# A nanobody against methenyltetrahydrofolate cyclohydrolase from Halobacteroidaceae

Target sequence: MIEEEKIGKFLDDFASDKHTPGGGSAAALSGALGAASTCMVASLTVGKDDYADVKEKMEELIADTTELKDDYLELVDKDMEVFNDFMEALKLPKETEEEKEKRAEALKEASIEATEVPFAMAKKSLEVLKQALIAAKKGNIQAVSDAGVGAIEAWAALEAAELNVNINLASMNNEEYVAKKRQEMKELKEEAKELKEEVLEITNEKIG

Starting nanobody, numbered sequentially along the chain: EVQLVESGGGLVQAGGSLRLSCVASGIKRLLLLMAWYRQPPGNERDWVATIYDHLTDYADSVKGRFTVSRDNAKNTLYLQMNSLEPEDTATYYCWDPIDDIWGQGTLVTVSS

Folding the sequences together gives this model.
């Protein structure tokens, strides 16, 4: 489980010639940092008398960003499993036409999974940005810079995840899936960009 | 259409080295997932190595002796074969699993 690893060991492995962790794992960890930073704003807001009117909203934000943080950690593990899924598909029997067809289907499914994992990271990044906006607008002004940090980290996670989506899409012969996923990524990124810019505008204004 | 052409095979003494190349032409997509297989005389094709992006895996019989790599600028897949043994004698094929395209093969003969 990635959440049990020491940060130093993870970074040493990531910087090495080892095949894992890779860029998808880094994208997910950036997203987890974004969720955690956003959660911290809510944690520093709840229980403050000046913010009593947003207490329930901040408690909801803590729960939602905690779930998002944990989802990113799970996606790190899933990203590491993608190569094994390709290897298992390649090991399937290939002697009969039925066996060849089953292996081809398994490879197609593995290719889709290889794309869907980083795409899930990008989708989670959009959700973190929505939470960061709430934190920037309604959270403890003494912590508002951490809402901005949360947005920056979520945006970085989205862009890194997009690179992983695009490299897998560029490798496919599934034109209908590729076209659909490219459109979904475009729409996702357009919405995320607007949210990021709004969070940073609010954050910078409140900092002064 | 994608075509795969292997080269670099030949006769080598046990303990020697060879580097095989697989040049892809007619490419319309990134060849992210590629594999090497080999067919010993009179036998079926056996898996040798797979590359996906920068990730690699090898059959136990070649692990530590063979290295697969890729040069995207040349659309070329490589198999560096070191410490060759007579049982490595086979026709070697590169394979594009996504489009299910095989090269014609290149013969490697390892003599005692």
């Amino acid at each position: 489980m990635i959440e049990e690893e020491k940060i130093g060991k993870f970074l040493d492995d990531f910087a090495s010639d080892k095949h894992t962790p890779g860029g998808g794992s880094a994208a997910a960890l950036s997203g987890a940092l974004g969720a955690a930073s956003t959660c911290m704003v809510a944690s520093l807001t709840v229980g403050k008398d000046d913010y009593a009117d947003v207490k329930e909203k901040m408690e909801e934000l803590i729960a939602d960003t905690t779930e998002l943080k944990d989802d990113y950690l799970e996606l790190v593990d899933k990203d590491m499993e993608v190569f094994n899924d390709f290897m298992e598909a390649l090991k399937l029997p290939k002697e009969t036409e039925e066996e060849k067809e089953k292996r081809a289907e398994a490879l197609k499914e593995a290719s889709i999974e290889a794309t869907e994992v980083p795409f899930a990271m990008a989708k989670k990044s959009l959700e973190v940005l929505k939470q960061a906006l709430i934190a920037a607008k309604k959270g403890n002004i003494q912590a508002v810079s951490d809402a901005g940090v949360g947005a920056i980290e979520a945006w970085a996670a989205l862009e890194a995840a997009e690179l992983n989506v695009n490299i897998n899409l560029a490798s496919m012969n599934n034109e209908e899936y590729v076209a659909k996923k490219r459109q979904e990524m475009k729409e996702l990124k357009e919405e995320a960009k607007e949210l990021k810019e709004e969070v940073l505008e609010i954050t910078n204004e409140k900092i002064g | 259409e994608v075509q795969l052409v292997e080269s670099g095979g030949g006769l080598v003494q046990a303990g020697g080295s060879l580097r095989l190349s697989c040049v892809a032409s007619g490419i319309k997509r990134l060849l992210l997932l590629m594999a090497w297989y080999r067919q010993p005389p009179g036998n079926e094709r056996d898996w040798v190595a797979t590359i996906y992006d920068h990730l690699t895996d090898y059959a136990d019989s070649v692990k530590g002796r063979f290295t697969v790599s890729r040069d995207n600028a040349k659309n070329t897949l490589y198999l560096q074969m070191n410490s060759l043994e007579p049982e490595d004698t086979a026709t070697y094929y590169c394979w594009d699993p996504i489009d299910d395209i095989w090269g014609q093969g290149t013969l490697v003969t390892v003599s005692s």

All structures and effects on binding described here are a computational model's estimates, and none was measured.

## The edges near target H19 and N173

The first step combined L55Q in CDR2 with I98E in CDR3, and predicted binding was improved. Q55 kept the leucine's contacts with target H19 and F83 and also reached T20, while binder H54 and T56 gained hydrogen bonds to H19. E98 added contact with target M172 and a hydrogen bond to the N173 backbone, although binder P97 lost contact with L90. Polar side chains plausibly suited both target loops, and this pair became the baseline.

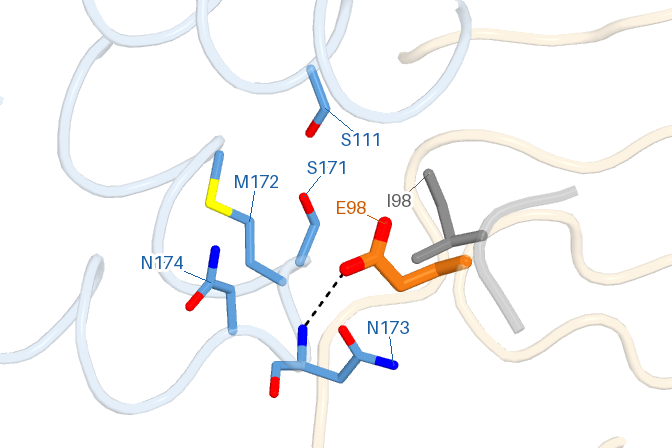
I98E beside target S171, M172 and N173, with the old side chain gray, the new one orange and target residues blue. The close-ups each come from a single predicted structure, whose polar contacts are dashed; only those that persist from model to model count as bonds in the text.

In CDR1, R29K with L30F was expected to reduce affinity greatly. R29 had hydrogen-bonded to the backbone of target S171, whereas the shorter lysine only grazed A170. F30 still lay against I167 and A170 but lost the leucine's S171 contact and its main-chain hydrogen bond with A170. A bulkier ring may have kept the backbones apart, though either substitution could have been responsible.

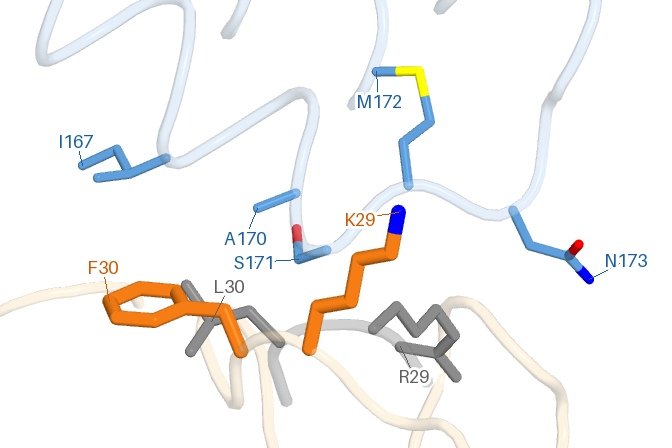
L30F and R29K near target I167, A170 and S171.

## The helical face around target F83 and L90

Predicted binding was improved by Y52R, D57S and W95F together. R52 preserved the tyrosine's contacts with target F83 and F86 and its hydrogen bond to N168, giving up V82; arginine can both lie against aromatic rings and donate hydrogen bonds. S57 stayed on F83 and M87, removing a charge beside hydrophobic residues, and F95 stayed on L90 and R103. Framework Y37 gained a hydrogen bond to the L90 backbone and contact with K94, perhaps because the smaller ring at 95 left room. All three were carried forward.

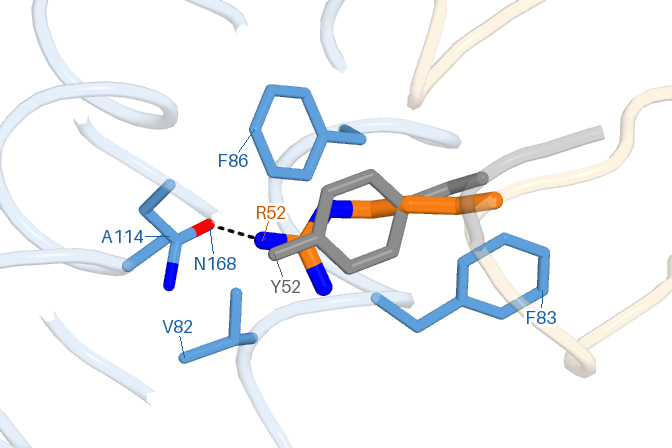
Y52R among target V82, F83, F86 and N168.

The reversions R52Y and F95W, combined with H54K, reduced predicted binding. Y52 recovered target V82, W95 met the same partners as phenylalanine, and K54 bonded to H19 through its own backbone but lost the histidine's packing there. Binder Y37 lost its hold on L90 and K94, consistent with tryptophan crowding that corner.

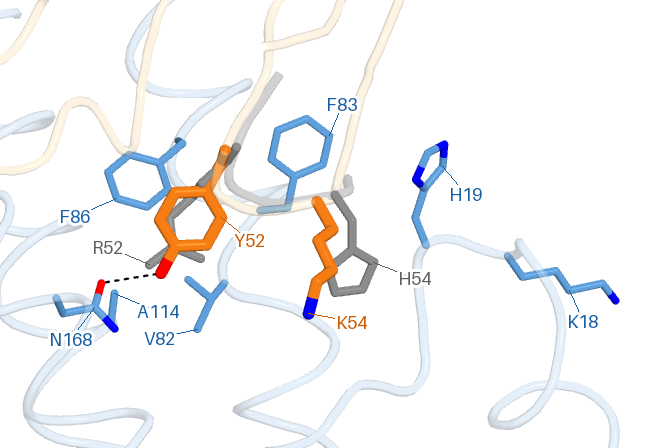
R52Y and H54K with target H19, V82, F83, F86 and N168.

With H54K and D99G, predicted binding was essentially unchanged, and the baseline stayed. K54 again kept only a backbone hydrogen bond to target H19. Glycine gave up the aspartate's hydrogen bond to N173, and binder R29 lost its bond to S171. These bonds were apparently dispensable here, unless opposing effects cancelled.

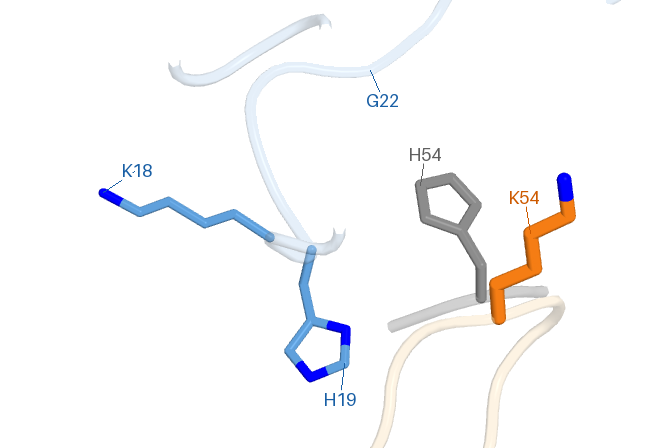
H54K beside target K18, H19 and G22.

Pairing R52I with E98P sharply reduced predicted binding. Isoleucine still touched target F83 and F86 but could not hydrogen-bond to N168. Proline, which has neither a backbone NH nor a carboxylate, lost the glutamate's bonds to N173 and only brushed that loop. The design probably suffered from losing polar anchors in separate places.

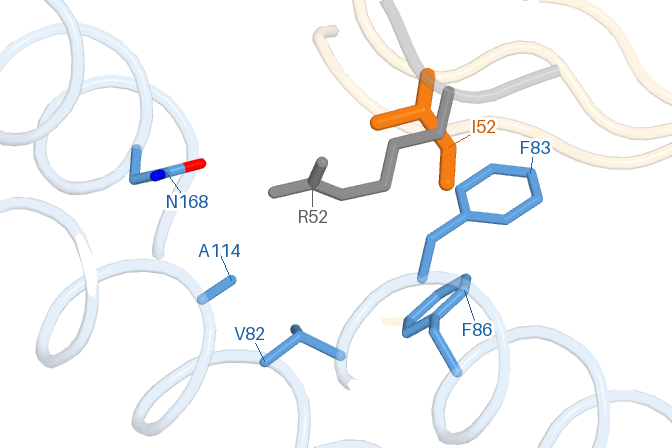
R52I facing target F83, F86 and N168.

## CDR2 and CDR3 at the rim

Q55F with E98T was expected to reduce affinity. F55 lay against target T20 and F83 but left H19. The shorter T98 retained its backbone hydrogen bond to N173 while losing M172 and the bond to N173's own backbone. Farther away, binder Y37 lost L90, K94 and R103, suggesting a small shift in how the nanobody sat.

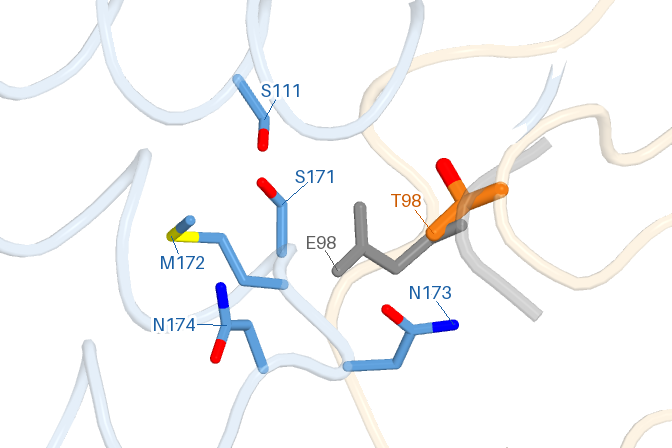
E98T near target S171, M172 and N173.

The conservative pair Q55T and T56S also reduced predicted binding. T55 still contacted target H19 and F83, and S56 skimmed them just as threonine had. The visible loss was next door, where binder H54 no longer packed against or bonded to the backbone of H19. The original side chains may have helped hold this turn in shape.

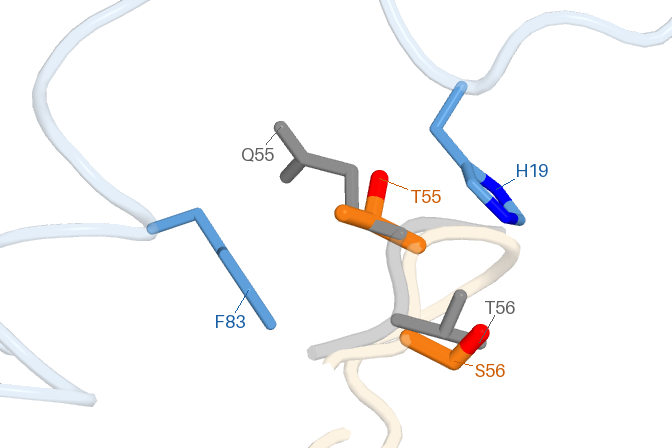
Q55T and T56S beside target H19 and F83.

Predicted binding fell steeply with F95M and D99K. The flexible methionine left target L90 and made only glancing contact with K94 and R103, and binder Y37 lost L90 and K94. K99 found no stable partner in place of N173, while binder R29 moved from S171 to M172 and N173. Losing the ring against L90 was a plausible cause, but the charge reversal could also have contributed.

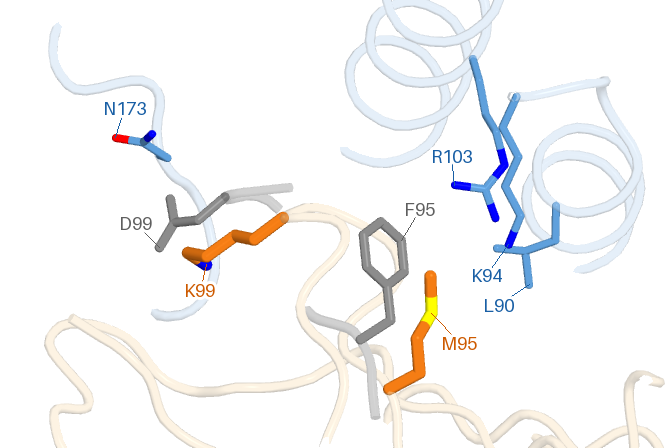
F95M and D99K with target L90, K94, R103 and N173.

## Across the three CDRs

R29Y together with R52Y greatly reduced predicted binding. Y52 made its familiar contacts with target V82, F83, F86 and N168. Y29, however, had no lasting contact, and neighboring L30 came away from A170 and S171, losing its main-chain hydrogen bond. A new bond from binder K28 to the S171 backbone evidently did not compensate. As in the earlier CDR1 step, the damage seemed to follow the loss of L30's backbone pairing.

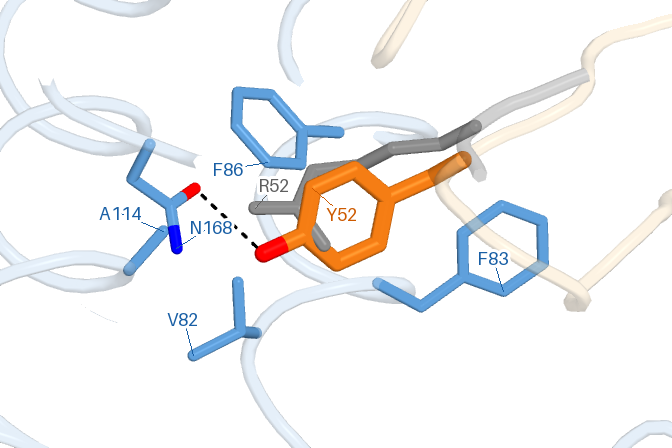
R52Y against target V82, F83, F86 and N168.

The CDR3 substitutions F95Y and P97Y were expected to reduce affinity severely. F95 had rested on target L90 and R103, and P97 on L90 and L107. The nanobody now adopted a different pose, with Y95 just reaching K130 and Y97 lying against K130, E191 and L195 and hydrogen-bonding to E191. Presumably the original site could not accommodate the added bulk and hydroxyl groups.

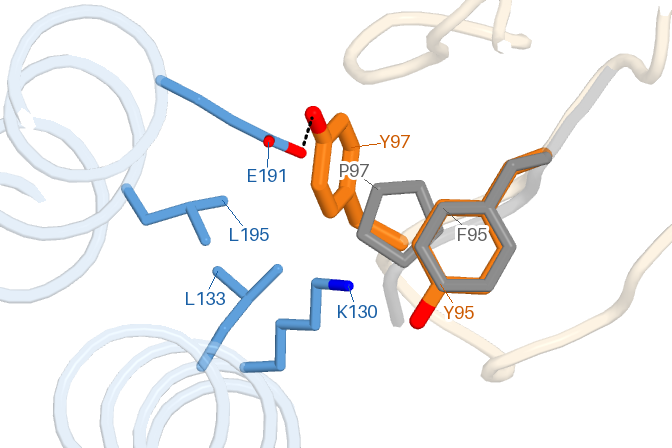
P97Y and F95Y near target K130, E191 and L195, with the old binder laid onto the new pose.

For R52Q with D99Y, predicted binding was greatly reduced. R52 had linked target F83, F86 and N168, and D99 had bonded to N173. The variant could not be placed with confidence, so there were no reliable new contacts to explain the result.

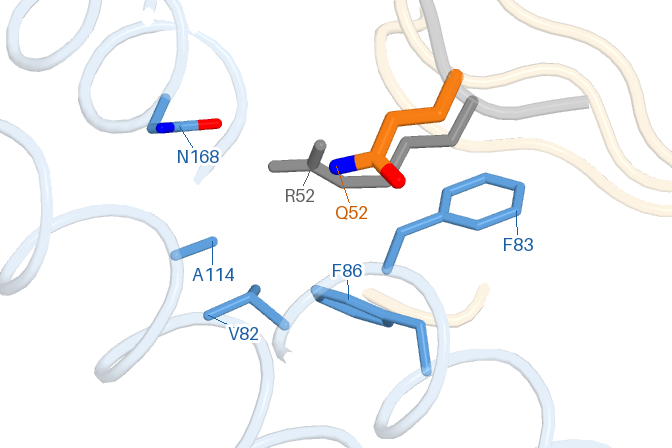
R52Q with target F83, F86 and N168.

Combining Q55F with E98I reduced predicted binding. F55 touched only target F83, and I98 kept just its backbone hydrogen bond to N173. Binder Y37 again lost L90, K94 and R103. This echoed the E98T variant, but because both carried Q55F, neither established how much the glutamate itself mattered.

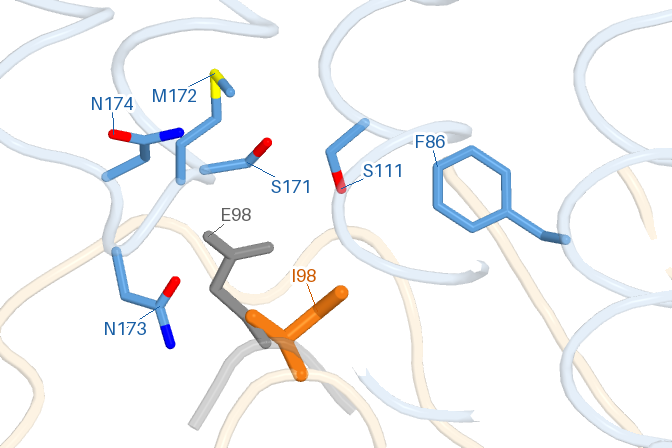
E98I beside target S171, M172 and N173.

## Around target F86

R52Y and H54Y left predicted binding about the same, and the baseline was retained. Y52 added target V82 while keeping F83, F86 and N168. Y54 packed against H19 as histidine had and bonded to it through its own backbone. Tyrosine therefore looked acceptable at 52, suggesting that the earlier losses involving R52Y owed more to the accompanying substitutions.

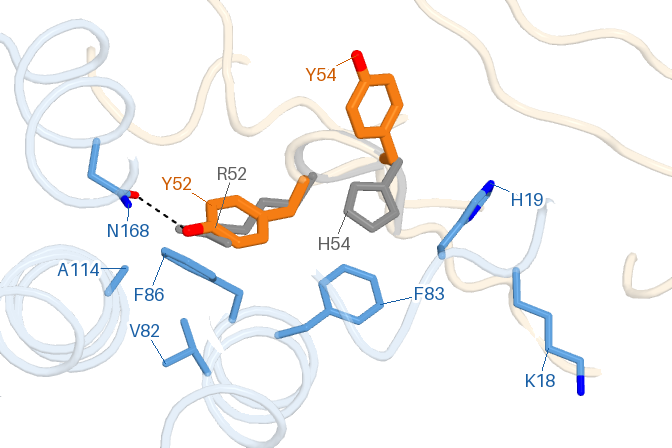
R52Y and H54Y with target H19, V82, F83, F86 and N168.

L33I with D99G was expected to enhance affinity and became the baseline. I33 lay against target F86 as leucine had, and G99 gave up the hydrogen bond to N173. Framework R45 gained contact with K94, and binder E98 bonded to S111 while loosening its hold on N173; H54 lost its bond to the H19 backbone. The β-branched isoleucine may have fitted better, or glycine may have let CDR3 relax. The contacts did not settle this, and D99G had earlier given no net gain alongside H54K.

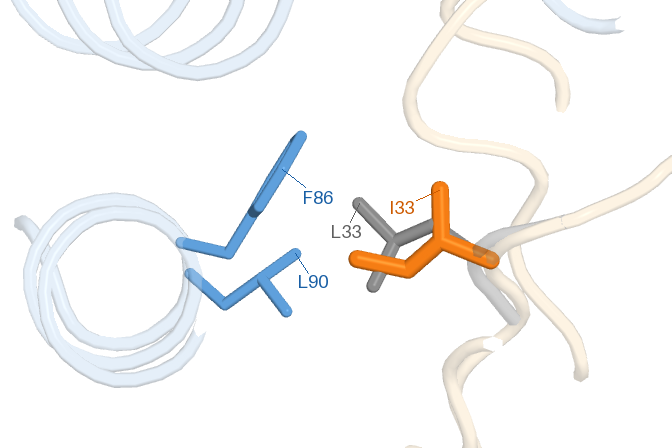
L33I beside target F86 and L90.

## The whole interface

The best design carried L33I, Y52R, L55Q, D57S, W95F, I98E and D99G. Its interface was modelled with confidence, and its predicted binding was greatly improved over the start.

Final nanobody: EVQLVESGGGLVQAGGSLRLSCVASGIKRLLLIMAWYRQPPGNERDWVATIRDHQTSYADSVKGRFTVSRDNAKNTLYLQMNSLEPEDTATYYCFDPEGDIWGQGTLVTVSS

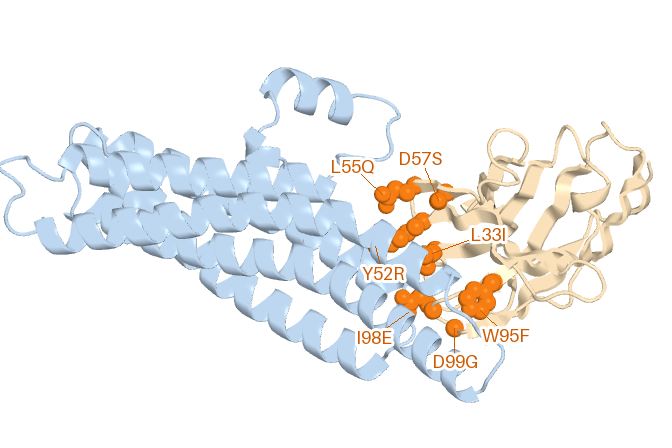
The final complex, with the target pale blue, the binder pale orange and side chains that differ from the start as orange spheres.

The predictions favored a binder that covered the target's hydrophobic F83, F86, M87 and L90 with closely fitting side chains: binder I33, W47, T50, S57, F95 and P97. Position 52 appeared to need both packing on F83 and F86 and a hydrogen bond to N168, which arginine and tyrosine each supplied. Phenylalanine at 95 went with framework Y37 engaging L90, K94 and R103, and every step that lost those Y37 contacts reduced predicted binding.

At the edges, the predictions favored R29 and L30, with L30's backbone paired to target A170, along with polar Q55 and T56 near H19 and E98 near S111 and N173. Position 54 was tolerant, and 99 could do without a side chain. Although substitutions were always tested in combination, the results argued against aromatic residues at 29, 30 or 55, against extra bulk at 95 and 97 or losing the ring at 95, and against removing the hydrogen bonds at 52 and 98 together.